The binder covers a surface of bacterial hypoxanthine phosphoribosyltransferase made mostly of loops, with a group of phenylalanines in one region and a mix of charged and polar side chains in another. It is a 74-residue minibinder that lays two helices across this site.

The target: MAGYQLSERISPDQLSKCVDHLAERINRDYKGKNLVLIGILKGAFIFMADLARRLDLPVKLDFVRLASYGDKTQTCGNVRITKDVELPLQGSHVLVVEDIVDSGVTLKWLLDHVSKLCPESVKVCALLDKLERREVEVPIDYVGMTVANAFLVGYGLDFSENHRNLPAIYEVVFDTTVSG

The starting binder: SPKYTAEELREMMATVREMLEDNSARLEHAQAEAARRDTRPVQERIEYYQENIRILSEFLANLAQQLAEVLRNQ

In silico complex, binder last:
Amino acid sequence: MAGYQLSERISPDQLSKCVDHLAERINRDYKGKNLVLIGILKGAFIFMADLARRLDLPVKLDFVRLASYGDKTQTCGNVRITKDVELPLQGSHVLVVEDIVDSGVTLKWLLDHVSKLCPESVKVCALLDKLERREVEVPIDYVGMTVANAFLVGYGLDFSENHRNLPAIYEVVFDTTVSG
Amino acid sequence: SPKYTAEELREMMATVREMLEDNSARLEHAQAEAARRDTRPVQERIEYYQENIRILSEFLANLAQQLAEVLRNQ
Repeated sequence: MAGYQLSERISPDQLSKCVDHLAERINRDYKGKNLVLIGILKGAFIFMADLARRLDLPVKLDFVRLASYGDKTQTCGNVRITKDVELPLQGSHVLVVEDIVDSGVTLKWLLDHVSKLCPESVKVCALLDKLERREVEVPIDYVGMTVANAFLVGYGLDFSENHRNLPAIYEVVFDTTVSG
Repeated sequence: SPKYTAEELREMMATVREMLEDNSARLEHAQAEAARRDTRPVQERIEYYQENIRILSEFLANLAQQLAEVLRNQ
């Protein structure tokens, strides 16, 4: 019968060390600044929670939730905000927190949107970067790990809303018919 | 004995259909880009999306078979 299996790709220890290193850099770079983290729901929430709890500076937290339109034939420019930033960003240093970046299209759109809210700066922290899938140039200022192309779940990432709570990141290995 | 309920199978199938739509749209965009400027990275994206579509299509067919079995046993 058809199904799928999970193959561990990034252990909880690797994730913890990765987040420690990101937090260390962010603590250093944002010392003395008004920092606002903007997490992209739902995938980034666990990463953002772990990151935020490691910061040794005043930080405010906010979230956005993005959706594409149902018509996938217009992938460029068809981003819809279903939950926008609620905190005022004027004068703040904004760090957008993303779980995974592949094409960069949605992230580029969001960076342009946030810039119109007049922050002092806007930078990006991504836990995972699928650099080989990049379709548009977008700066990623803090990268946890560069990953190969795979369907990933765990640590906030999902398949059909499942597996977000797994402590590791796994590749989804879909059960396919062996060619015969 | 079914590993998934009909509802779980329908939810997974809906997710896989969305993934197929996304990969198909990305493939179309990459093919249009290749027609204007054919580069190795563009060809690698085309191959990736084609492989994803193949894998996901086969998985969707397997889920449909499981759903049919579950419904027959009700």

Nothing here has been measured in a lab: the structures and the effects on binding all come from computation.

## Variant 1: Phe59Trp

Phe59, on the binder's second helix, rests against the target's Gly3 and Phe174. With tryptophan there, the binder is predicted to bind far more loosely than the start, which remains the working design. No reliable pose emerges, but the larger ring may not fit the space.

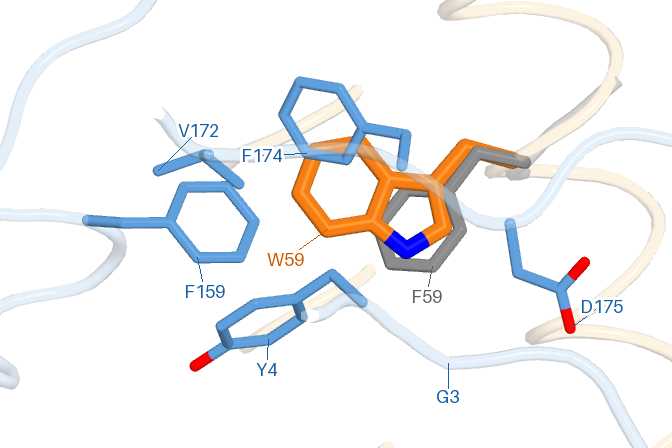
Phe59Trp overlaid on the earlier pose near target Gly3 and Phe174, with the old side chain gray, the new one orange and target residues blue. Only one of the repeated predictions is pictured each time, with dashes for its possible hydrogen bonds; the text follows the consensus of the predictions, so the two can differ.

## Variant 2: Arg45Val

On the same helix, Arg45 lies against the target's Glu135. Arg45Val is expected to lower affinity sharply and is dropped. The variant cannot be placed with confidence; perhaps a short, uncharged side chain poorly serves this acidic neighborhood.

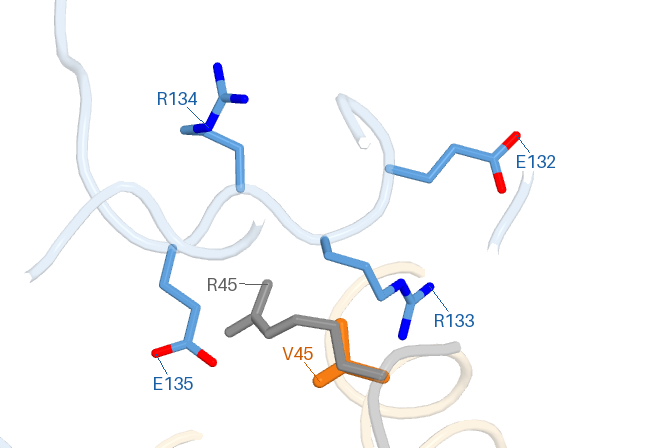
Arg45Val overlaid on the earlier pose, beside target Glu132, Arg133 and Glu135.

## Variant 3: Arg45Gln

Glutamine now replaces the same arginine next to target Glu135. This variant is modelled as a much weaker binder than the working design, so arginine stays. Again the pose is uncertain. Since polar and nonpolar replacements both fail, arginine's charge or reach probably matters.

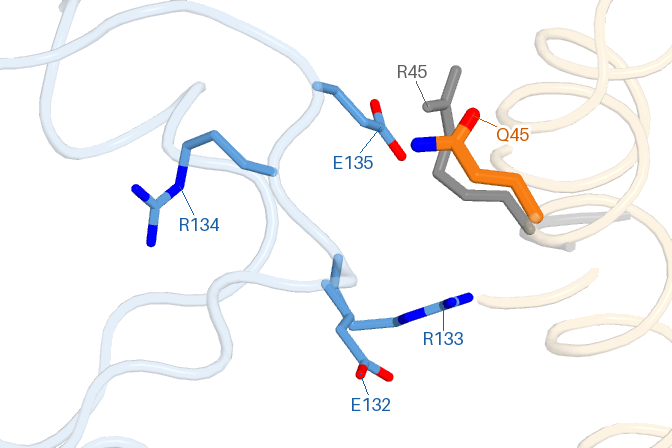
Arg45Gln overlaid on the earlier pose, beside target Glu132, Arg133 and Glu135.

## Variant 4: Tyr48Glu

Tyr48 on the second helix touches the target's Arg133 and Asn149. Glutamate here gives what is predicted to be a far poorer binder, and it is set aside. There is no dependable pose to inspect, though trading nonpolar surface for a negative charge near target Glu132 could be costly.

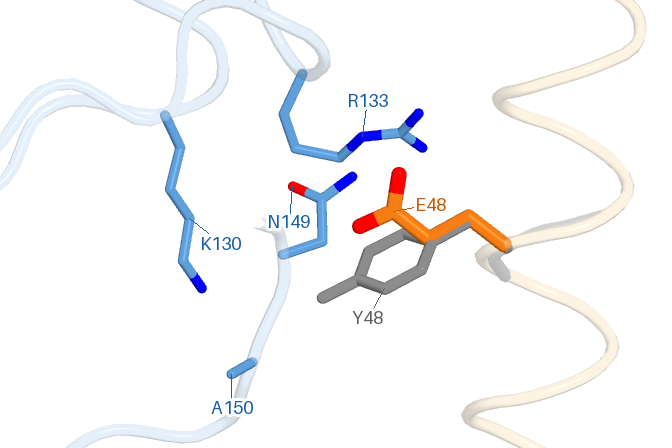
Tyr48Glu overlaid on the earlier pose, near target Arg133 and Asn149.

## Variant 5: His29Asp

His29, on the first helix, forms a hydrogen bond with target Thr75. Once aspartate takes its place, the binder is predicted to hold on more loosely, so the working design stands. The new contacts are uncertain, but a short acid may suit neither the distance to that loop nor the target's nearby negative charge.

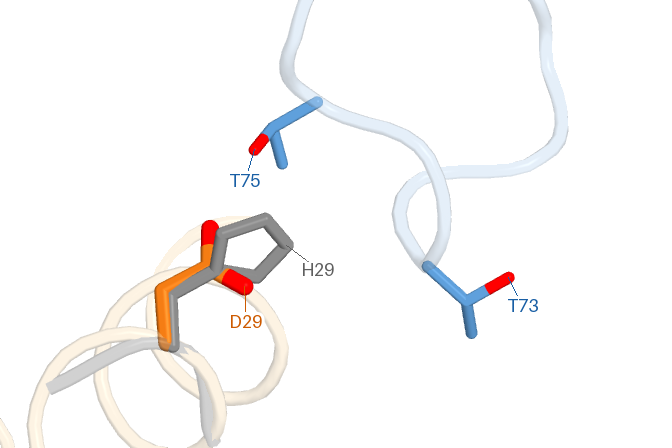
His29Asp overlaid on the earlier pose, near target Thr73 and Thr75.

## Variant 6: Ala25Gly and Glu69Ile

Ala25 on the first helix leans on target Lys72, while Glu69 on the second has no steady partner on the target. Together, the replacements are expected to raise affinity, and both enter the working design. Gly25 only grazes Lys72, and Ile69 makes no lasting target contact. The contacts do not explain the gain, and neither replacement can take the credit alone.

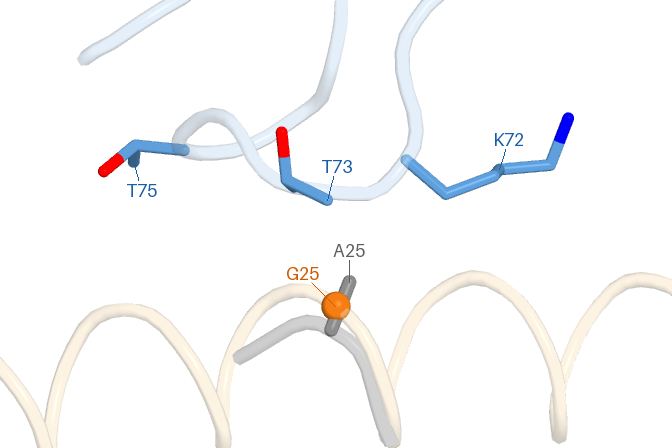
Ala25Gly beside target Lys72, Thr73 and Thr75.

## Variant 7: Glu11Gln and Thr15Asn

Both first-helix residues hydrogen-bond to target Ser160, Glu11 through its backbone, and Thr15 also nestles against Phe159 and Ser160. The double variant is computed to be a weaker binder and is not kept.

Asn15 still touches both target residues, but the two hydrogen bonds disappear. Binder Met12 also loses target Phe159, and binder Gln66 loses its hydrogen bond to the backbone of target Ala2. The pair may unsettle this end of the interface.

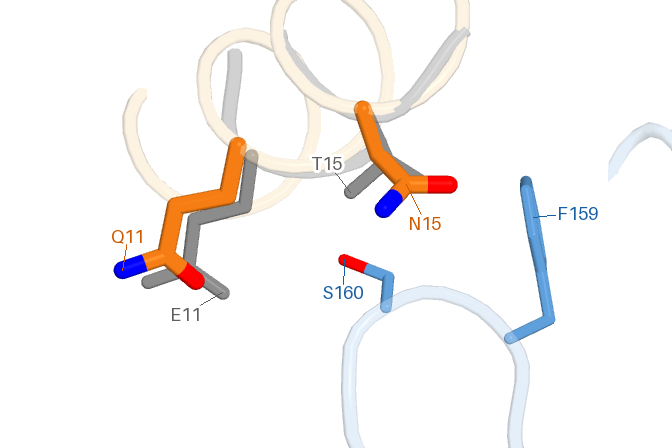
Glu11Gln and Thr15Asn beside target Phe159 and Ser160.

## Variant 8: Glu44Arg

Glu44 sits on the second helix without a consistent target contact. Arginine here is predicted to make a better binder, and it carries forward. Arg44 just brushes target Glu132, while binder Glu11 loses its backbone hydrogen bond to target Ser160. The likely benefit is electrostatic, with attraction to Glu132 replacing repulsion.

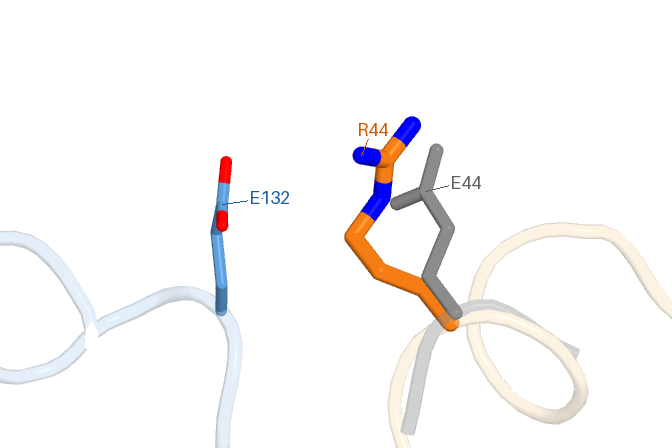
Glu44Arg near target Glu132.

## Variant 9: Leu56Val and Gln66Trp

On the second helix, Leu56 meets target Phe151 and Phe174, and Gln66 touches target Ala2. With both replaced, modelled binding is far looser, and the pair is discarded. No trustworthy pose results. Valine might leave a gap or tryptophan might crowd the target's N-terminus, but their effects cannot be separated.

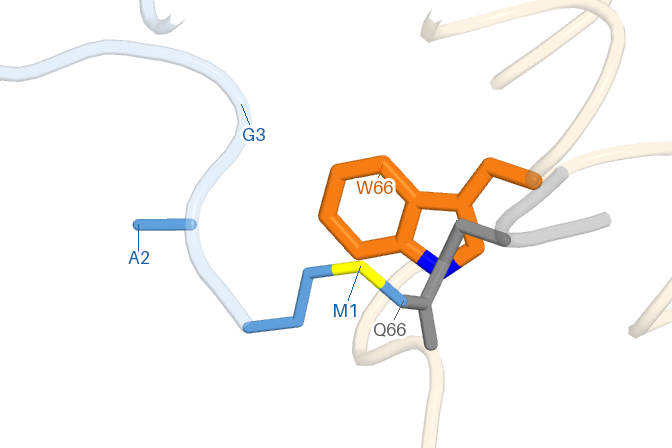
Gln66Trp near target Met1, Ala2 and Gly3.

## Variant 10: His29Arg

In the working design, His29 both touches and hydrogen-bonds to target Thr75. His29Arg is expected to increase affinity and is adopted.

Arg29 runs along the target's Thr73, Gln74 and Thr75, hydrogen-bonds to the backbone of Lys72 and forms a salt bridge with Glu135. Length and positive charge apparently let it link two target loops, which also fits the poor showing of aspartate.

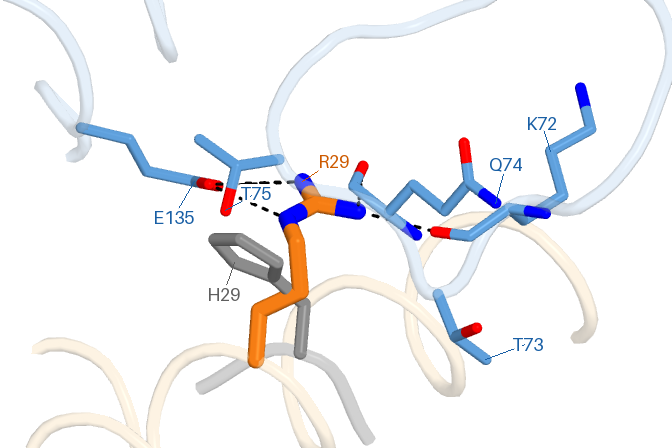
His29Arg with target Lys72, Thr73, Gln74, Thr75 and Glu135.

## Variant 11: Tyr48Ile

Binder Tyr48 now lies against target Glu132, Arg133 and Asn149, with a hydrogen bond to Glu132. The isoleucine variant is a stronger predicted binder and becomes the working design.

Ile48 keeps all three neighbors without the hydrogen bond, while binder Tyr49 loses contact with target Arg133. Taken with the glutamate result, this suggests that nonpolar packing matters more here than a ring or a hydroxyl.

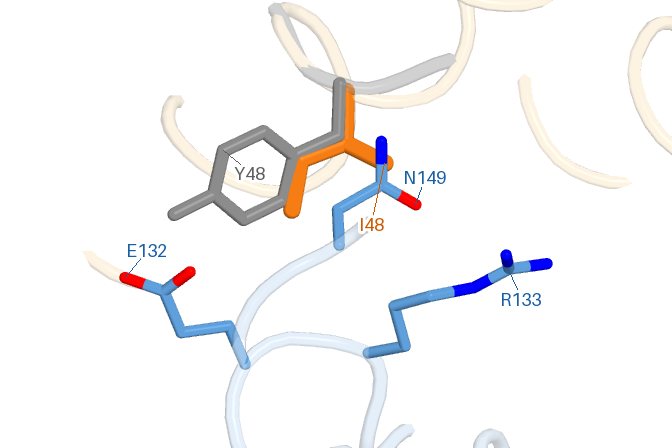
Tyr48Ile against target Glu132, Arg133 and Asn149.

## Variant 12: Glu28Thr and Phe59Met

Glu28 on the first helix touches target Thr73, and binder Phe59 sits among target Gly3, Phe159 and Phe174. The prediction for the pair is a poorer binder, so neither is retained.

Thr28 still meets Thr73. Met59 keeps both phenylalanines but exchanges target Gly3 for Tyr4, and binder Asn62 loses its hydrogen bond to the backbone of target Thr177. Flexible methionine may fill the site less well than a flat ring, though Glu28Thr could share the blame.

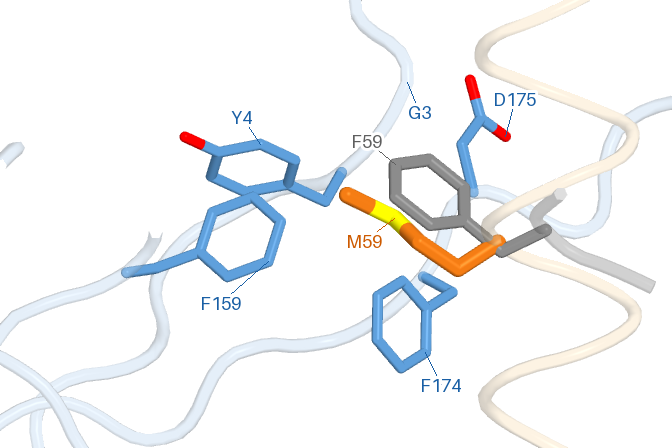
Phe59Met among target Gly3, Tyr4, Phe159 and Phe174.

## Variant 13: Tyr49Phe and Glu58Gly

On the second helix, Tyr49 hydrogen-bonds to target Glu135 and Glu58 rests on target Thr176. With both replacements, the binder is predicted to grip more tightly, and both carry forward.

Each new residue only skims the target. Binder Arg45 loses target Glu135, and binder Leu56 loses target Phe174. However, binder Arg26 gains contacts with target Ser103 and Glu135, plus a hydrogen bond to the backbone of Arg133. The benefit may therefore be indirect, and cannot be assigned to either replacement.

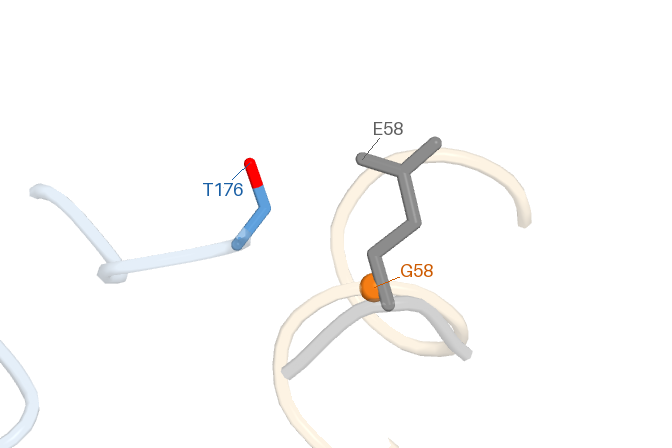
Glu58Gly beside target Thr176.

## Variant 14: Glu28Val and Arg44Lys

By now, binder Glu28 only grazes target Thr73, while Arg44 lies against target Glu132 in a salt bridge. The two replacements are expected to leave affinity about the same, and the working design is unchanged.

Val28 settles against Thr73, Lys44 touches Glu132 without the salt bridge, and binder Arg45 regains target Glu135. Small gains and losses may cancel.

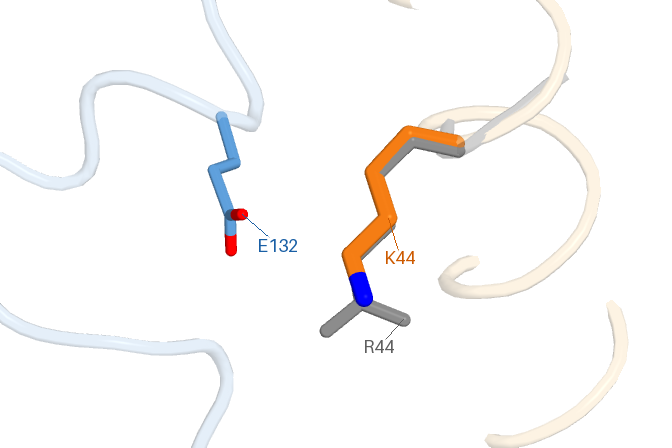
Arg44Lys beside target Glu132.

## Variant 15: Ala61Leu

Ala61 on the second helix scarcely reaches target Val178. The leucine variant is essentially no different in computed binding, so alanine stays. Leu61 makes fuller contact with Val178, but a contact so near the target's chain end may be worth little.

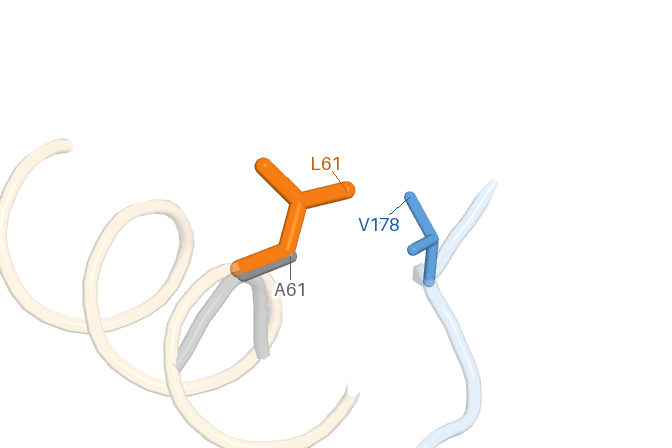
Ala61Leu beside target Val178.

## Variant 16: Thr15Ser

Binder Thr15 touches target Phe159 and Ser160 and hydrogen-bonds to the latter. Serine is predicted to be on par with the working design and is not taken up.

Ser15 gives up Phe159 but keeps both interactions with Ser160, and binder Arg45 picks up target Glu135. The hydroxyl thus seems more important than threonine's methyl group.

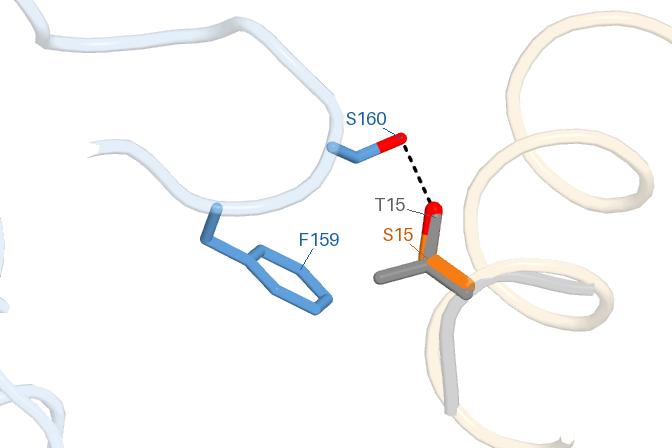
Thr15Ser beside target Phe159 and Ser160.

## What the target wants

The best design combines Ala25Gly, His29Arg, Glu44Arg, Tyr48Ile, Tyr49Phe, Glu58Gly and Glu69Ile. It has a confidently modelled interface and is predicted to bind far better than the start.

Its sequence: SPKYTAEELREMMATVREMLEDNSGRLERAQAEAARRDTRPVQRRIEIFQENIRILSGFLANLAQQLAIVLRNQ

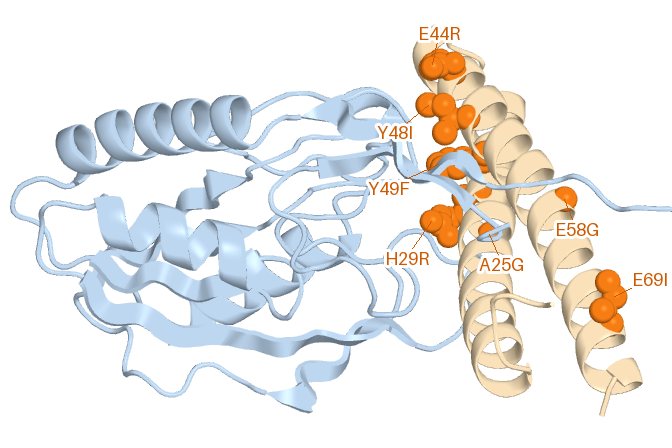
The whole final complex, with the target pale blue, the binder pale orange and side chains that differ from the start as orange spheres.

The predictions favor a nonpolar face, built from binder Met12, Val16, Met19, Ile55, Leu56 and Phe59, over the target's Phe151, Phe159 and Phe174. Near the target's acidic Asp102, Glu132 and Glu135, they favor long, positive side chains: arginines at binder positions 26, 29, 44 and 45, with nonpolar isoleucine at 48. Hydrogen bonds complete the modelled interface, from a small hydroxyl side chain at binder position 15 to target Ser160, and from binder Asn52, Asn62 and Gln65 to target Asn149, Thr177 and Ser179, respectively.

In the binder, the predictions disfavor acids at 29, 44 and 48, shorter neutral residues at 45, and tryptophan at 59. Asparagine at 15, valine at 56, methionine at 59 and tryptophan at 66 also deserve caution, though each appears only alongside a second replacement.